# Minibinder interface with a Thermoplasma TIGR00725 family protein

Target, a Thermoplasma TIGR00725 family protein: MPELNIAVIGGSRVSQEVCTLSYNVGRILAKYNVVVFCGGLTGVMECVSKGVSEGNGIVVGILPGYDPSEANDYVTIKVPTGMGYMRNFLIIRASQAVISIDGSAGTLSEASFAISEGKDVVSLFELNIPRKKEKEGHVYVEPDPEKAVQMAIELAKNWKWHEENE

Starting binder, 68 residues: MTKEEMEKAKKEAMEKFLKDHPDAKGVVLVVDENPKTKKLTISVSAARIDDEFVKVDLIVEGIKAALS

Co-folded model of the target and the binder:
Amino acid sequence: MPELNIAVIGGSRVSQEVCTLSYNVGRILAKYNVVVFCGGLTGVMECVSKGVSEGNGIVVGILPGYDPSEANDYVTIKVPTGMGYMRNFLIIRASQAVISIDGSAGTLSEASFAISEGKDVVSLFELNIPRKKEKEGHVYVEPDPEKAVQMAIELAKNWKWHEENE
Amino acid sequence: MTKEEMEKAKKEAMEKFLKDHPDAKGVVLVVDENPKTKKLTISVSAARIDDEFVKVDLIVEGIKAALS
Repeated sequence: MPELNIAVIGGSRVSQEVCTLSYNVGRILAKYNVVVFCGGLTGVMECVSKGVSEGNGIVVGILPGYDPSEANDYVTIKVPTGMGYMRNFLIIRASQAVISIDGSAGTLSEASFAISEGKDVVSLFELNIPRKKEKEGHVYVEPDPEKAVQMAIELAKNWKWHEENE
Repeated sequence: MTKEEMEKAKKEAMEKFLKDHPDAKGVVLVVDENPKTKKLTISVSAARIDDEFVKVDLIVEGIKAALS
């Protein structure tokens, strides 16, 4: 199994430019021994899933409903949860680092949860989340997809799964 | 495996789990592999877990185990 878990978050409807960017991020991620986690639906989720799948990588789609057929065609592992929007907590908690591709309201909510849990977020678009505690994660803005993926990989290597069991 | 078949399998697995372990808390995962595409579907259900974030953590651990 791949060693690192990377979440990718972003909007469910995106321009062709953002889709191409998301696809490129997916292709780059597939070069590493990683498992990519996403919401499994449309937009960023679909475009990144296509890039990962076509690069022979693993993408897990954690789905809001009960029907696995709601997943986009490129998800390699489908997880229908029936949790609705709240399944995003699973996506974040399963990952060691987060890549954010656009700045939609849903994306901000997911990134804020990651930061509050101590998880770092690499954003290809401007994203500002105030930190109030030293144990909270950091947001790094990096618009270049190659550099963003490299940064997320390094951050993921430093993640500690369970602070209480050090 | 269809949506309906997956839900039935999950209910049956949960019922068997609770019969065999009547006081246990946990999660049940049903894993189905498409033999042609090799794509997996992992359906999840939780039993007797009151704390939503404990439930989230157990589901995450189940998914990770299914991937290993």

The site combined a target strand edge around Ile77 and Lys78, paired with the binder's second strand, and a helical face around Leu90 and Arg93, covered by the binder's second helix. All structures and binding effects here are computed estimates, not measurements.

Each round edited the best design so far, called the reference. Edited residues are the binder's, and their contact partners are the target's.

## Strand edge and helical face

Round 1 tried L40W/T41F/D57Y. Leu40 had touched Ile77 and made backbone hydrogen bonds with Thr76 and Lys78, Thr41 had met Pro68 and Pro80, and Asp57 had formed a salt bridge with Arg93. The edits were predicted to weaken binding. No reliable pose emerged, perhaps because of crowding or the lost charge pair.

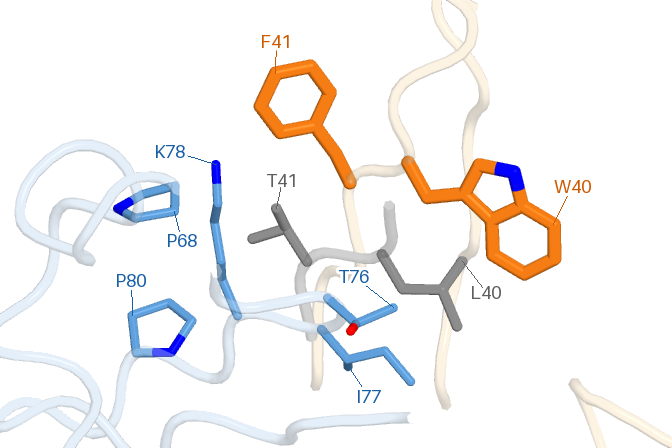
L40W/T41F near target Pro68, Ile77 and Pro80, with old side chains gray, new ones orange and target residues blue. Only one of the repeated predictions is pictured each time, with dashes for its possible hydrogen bonds; the text goes by what most predictions agree on, which may be fewer bonds.

Round 2, L40H/F53Q, changed Leu40 again, along with Phe53, which had rested against Phe89, Arg93 and Phe113. Predicted affinity fell. The placement was uncertain; both replacements were more polar and probably suited these greasy contacts less well.

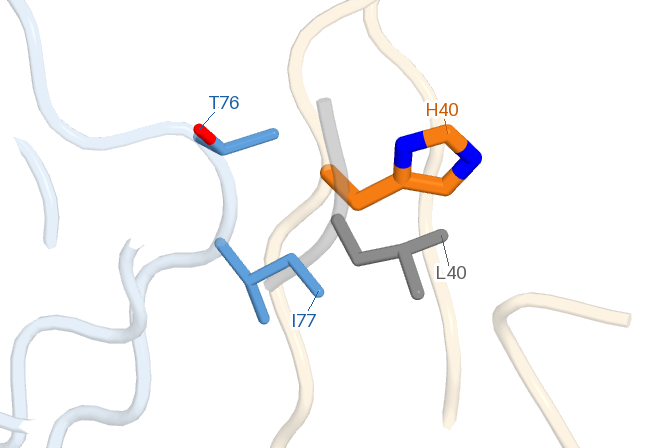
L40H beside target Thr76 and Ile77.

In round 3, I59F/L67W/S68F replaced Ile59 on Leu90, Leu67 on Ile77, and Ser68, which had no steady partner. This was a poorer predicted binder, without a dependable pose. The rings may have been too bulky.

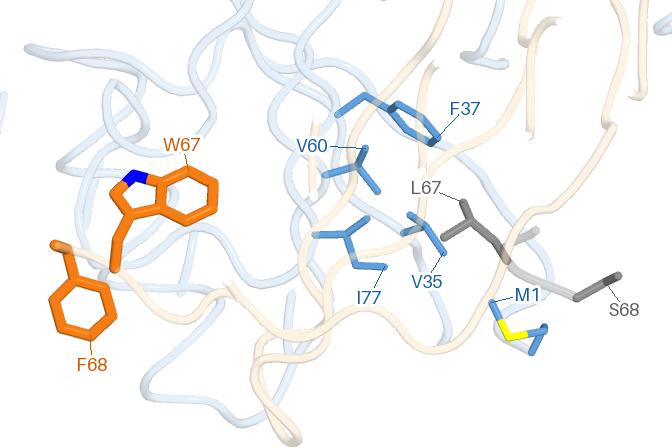
L67W/S68F laid onto the reference pose, near target Val35, Phe37 and Ile77.

Round 4 made L40F/F53I/K64L, altering the Ile77 contact, the ring against Phe89 and Phe113, and a lysine lying on Trp161. The result was a predicted loss, with no settled pose. Keeping the side chains hydrophobic was apparently not enough.

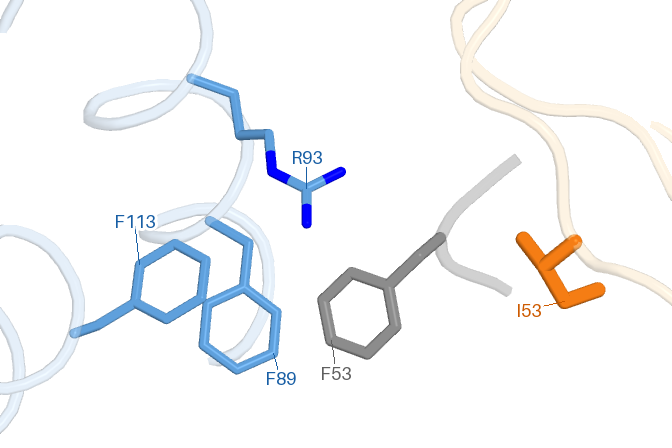
F53I laid onto the reference pose, with target Phe89, Arg93 and Phe113.

## The second helix and neighbouring loops

Round 5 introduced E52D/V56I/V60I. Glu52 had lacked a steady partner, while both valines had touched Leu90 and Arg93, with Val56 also reaching Phe89 and Val60 reaching Ala94. The combination was expected to enhance affinity and became the reference. Asp52 met Met86, Ile56 lay on Met83 and Leu90, and Ile60 kept the valine's partners. Binder Ile63 gained Phe37, while binder Lys3 left Asp67. An extra carbon on each valine plausibly filled the hydrophobic face better, though no edit was tested alone.

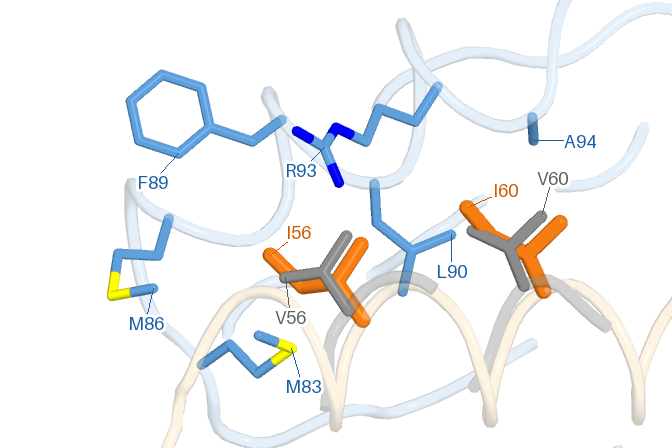
V56I/V60I against target Met83, Leu90, Arg93 and Ala94.

Round 6, S43P/R48N/K55L, concerned Ser43, which had grazed Pro80, and two residues without steady contacts. Predicted affinity rose, and the edits were kept. Pro43 still grazed Pro80, Asn48 had no partner, Leu55 brushed Met83, and binder Thr41 lost Pro80. These contacts hardly explained the gain, although proline may have stiffened the loop.

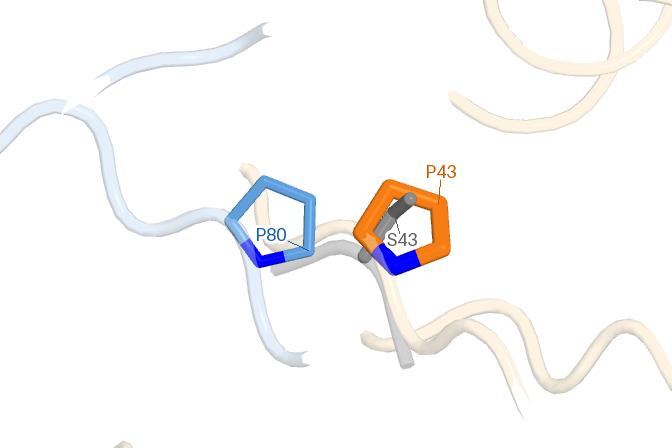
S43P beside target Pro80.

## Strand pairing and the flanking helices

Round 7 tested M6L/L40N/V44Y. Met6 had lain on Pro68, Leu40 on Ile77, and Val44 lightly against Val79 and Pro80. The set was predicted to weaken binding greatly and gave no trustworthy pose. Asparagine was probably a poor partner for Ile77, and tyrosine may have lacked room.

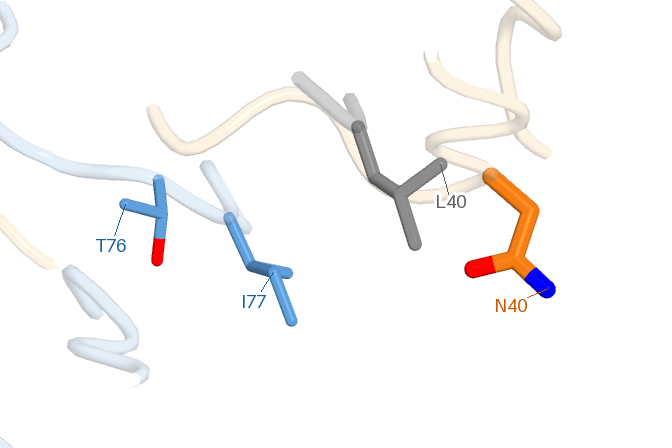
L40N laid onto the reference pose, beside target Thr76 and Ile77.

Round 8's F53L/D57L/I63P changed the Phe53 ring, the salt bridge to Arg93, and Ile63 on Phe37 and Val79. A large predicted loss followed, with the pose unresolved. Leucine cannot pair with arginine's charge, and proline could have disrupted the helix.

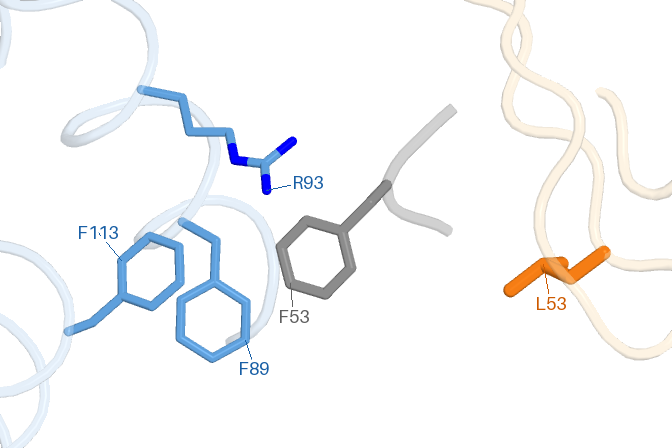
F53L laid onto the reference pose, with target Phe89, Arg93 and Phe113.

Round 9 applied I42S/P43D/L55V. Ile42 had touched Ile77 and hydrogen bonded to Lys78 through its backbone; Pro43 and Leu55 had skimmed Pro80 and Met83. Predicted affinity fell sharply, and no clear pose remained. Serine could still offer the backbone bond, so lost hydrophobic packing was one plausible cause.

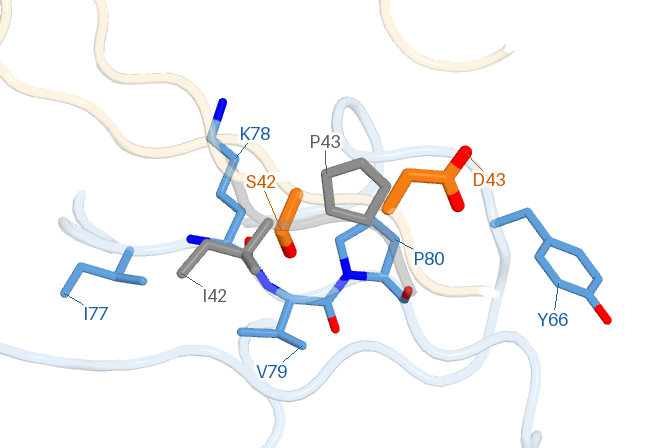
I42S/P43D laid onto the reference pose, along target Ile77 to Pro80.

Round 10 paired L40F/F53Y, at the contacts with Ile77 and with Phe89, Arg93 and Phe113. It gave a much poorer predicted binder of uncertain placement. Either the ring at the strand edge or the added hydroxyl may have fitted badly.

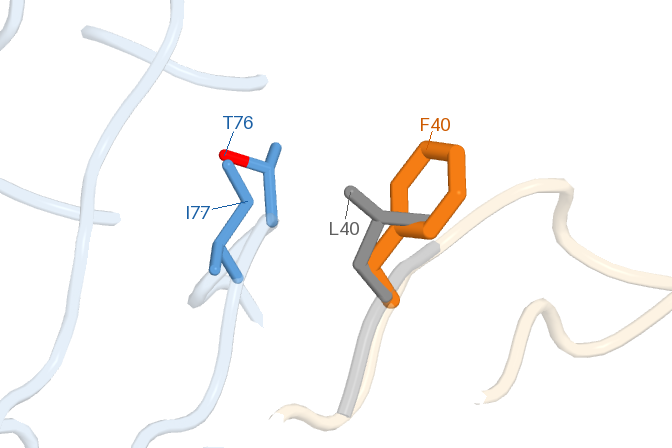
L40F next to target Thr76 and Ile77.

Round 11 used V44A/D57E/I59V, changing a light touch on Val79 and Pro80, the Arg93 salt bridge, and a Leu90 contact. This was expected to reduce affinity greatly. No credible pose appeared even with the charge preserved, suggesting that side-chain length mattered somewhere in the set.

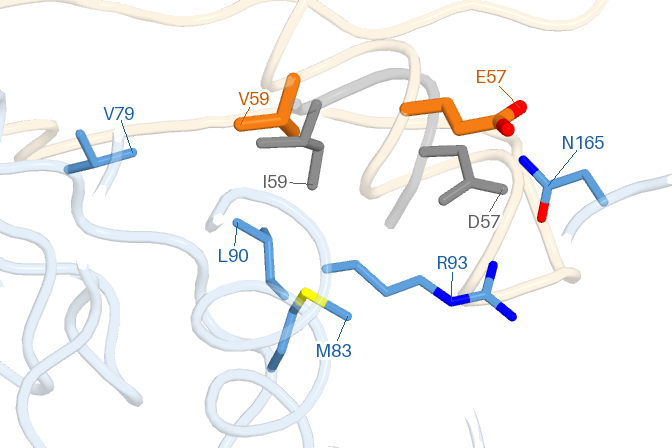
D57E/I59V laid onto the reference pose, near target Leu90 and Arg93.

## The helix end and the strand beside it

In round 12, E15D/L67I replaced Glu15, which had no steady partner, and Leu67, by then only brushing the target's Val35, Val60 and Ile77. The pair was predicted to strengthen binding and was carried forward. Asp15 made no contact, but Ile67 settled onto Val35 and Ile77. Its branching nearer the backbone probably suited this hydrophobic patch.

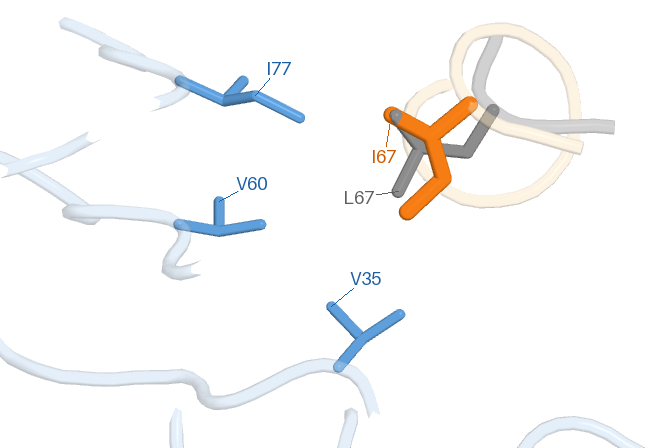
L67I with target Val35, Val60 and Ile77.

Round 13 examined T2D/L40P/D52P. Thr2 had no regular partner, Leu40 had paired with Thr76 and Lys78, and Asp52 had touched Met86. The predicted loss was large. Pro40 kept Ile77 and the Lys78 bond but lost the Thr76 bond, as expected for a residue with no backbone NH. Asp2 made no contact, and Pro52 left Met86. Binder Phe53 lost Phe89, Ile56 traded Met83 for Phe89, and Thr41 gained Lys78 and Pro80. Weaker strand pairing and a shifted helix likely contributed.

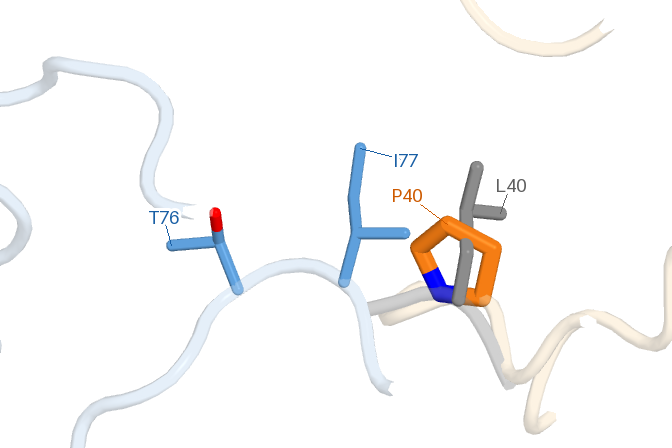
L40P alongside target Thr76 and Ile77.

Round 14, I59Y/I63Y, replaced the isoleucines on Leu90 and on Phe37 and Val79. Predicted affinity dropped steeply, leaving no reliable pose. Two large rings with polar tips may have overfilled the space.

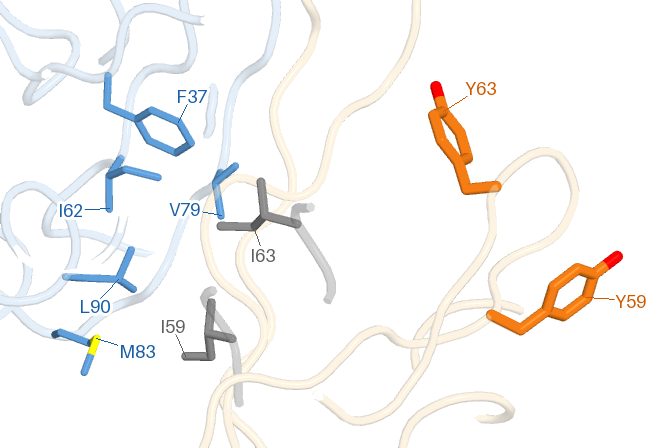
I59Y/I63Y laid onto the reference pose, near target Phe37, Val79 and Leu90.

## The rim and the central contacts

Round 15 brought K16E/H21E/K64S. Of the old residues, only Lys64 had a steady partner, Trp161. The outcome was a predicted gain, making this the reference. None of the new residues held a target contact, so packing did not explain it. The more negative binder surface might have played a part.

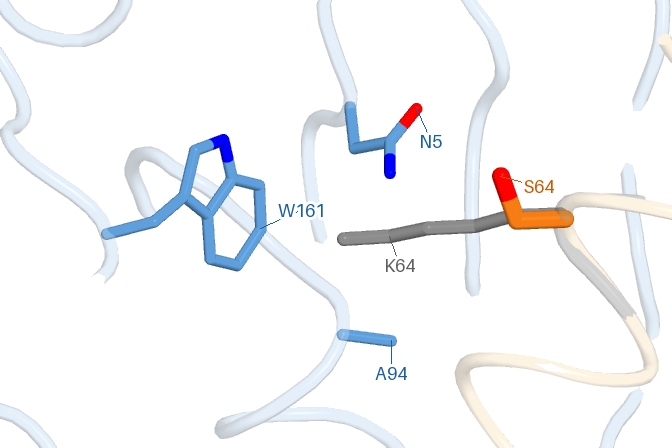
K64S near target Asn5, Ala94 and Trp161.

Round 16 made K39Y/D57Y/I63L. Lys39 had touched Thr76 and hydrogen bonded to the Asp73 backbone, Asp57 had paired with Arg93, and Ile63 had met Phe37 and Val79. The edits were predicted to weaken binding severely, and the pose was indeterminate. Disturbing both polar contacts was a possible cause.

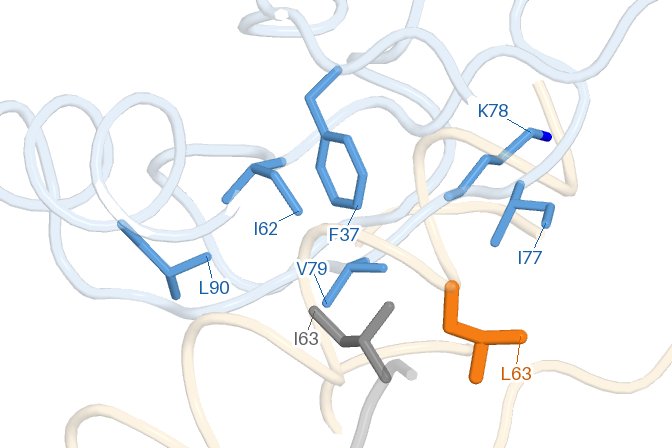
I63L laid onto the reference pose, among target Phe37, Ile77, Val79 and Leu90.

Round 17, L40F/L55Y/D57F, put rings at the contacts with Ile77, Met83 and Arg93. This was a far poorer predicted binder, lacking a dependable pose. Added bulk and the missing salt bridge were again plausible reasons.

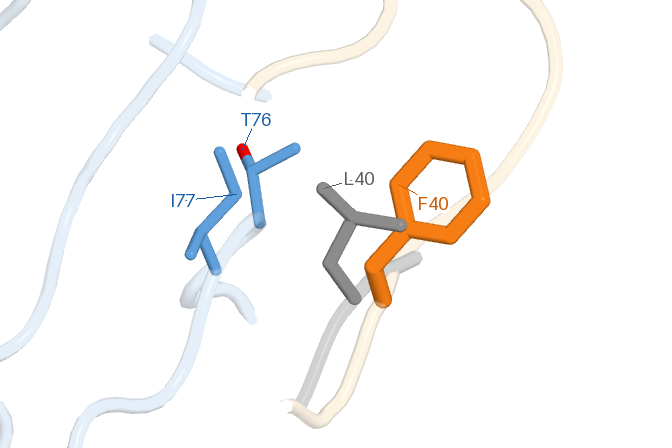
L40F by target Thr76 and Ile77.

Round 18 tried M6F/E7A/V44L. Met6 had rested on Pro68, Glu7 had no steady partner, and Val44 had grazed Val79 and Pro80. The set was expected to reduce affinity substantially. With no settled pose, the cause was unclear, though either hydrophobic position may have needed its original shape.

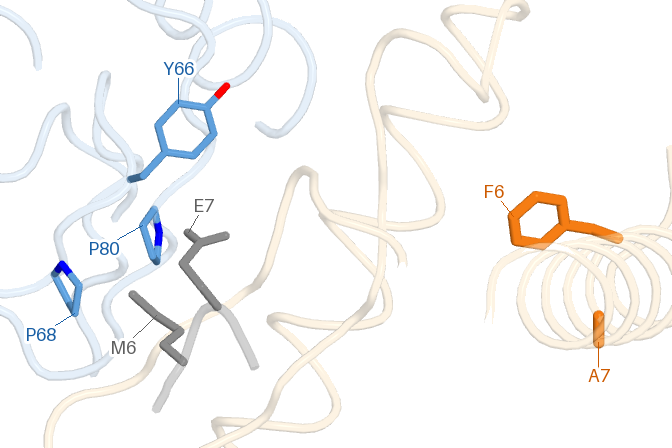
M6F/E7A laid onto the reference pose, near target Tyr66, Pro68 and Pro80.

## The assembled interface

The best design came from round 15 and carried E15D/K16E/H21E/S43P/R48N/E52D/K55L/V56I/V60I/K64S/L67I. It was a far better predicted binder than the start, with a confidently modelled interface.

Final binder: MTKEEMEKAKKEAMDEFLKDEPDAKGVVLVVDENPKTKKLTIPVSAANIDDDFVLIDLIIEGISAAIS

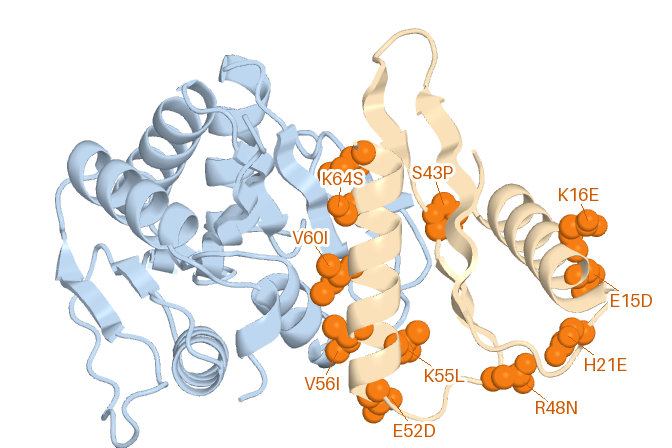
The final complex, with the target pale blue, the binder pale orange and side chains changed from the start as orange spheres.

Because edits always came in groups, preferences at single positions remain inferences. At the strand edge, the predictions favored binder Leu40 and Ile42, covering target Ile77 while their backbones paired with Thr76 and Lys78. Binder Lys39 added a hydrogen bond to Asp73, and binder Met6 and Thr41 covered Pro68.

Along the binder's second helix, they favored isoleucine at 56, 59 and 60 around target Leu90, at 63 against Phe37 and Val79, and at 67 against Val35 and Ile77. Binder Phe53 supplied a ring for Phe89 and Phe113, and binder Asp57 a short acidic partner for Arg93. The contact with target Trp161 appeared dispensable.

The predictions argued against new aromatic bulk in the interface, polar replacements for its hydrophobic residues, and proline in the paired strand or second helix. Every variant that changed binder Leu40, Val44, Phe53, Asp57, Ile59 or Ile63 was a predicted loss, so keeping these and making small aliphatic adjustments nearby was the favored approach.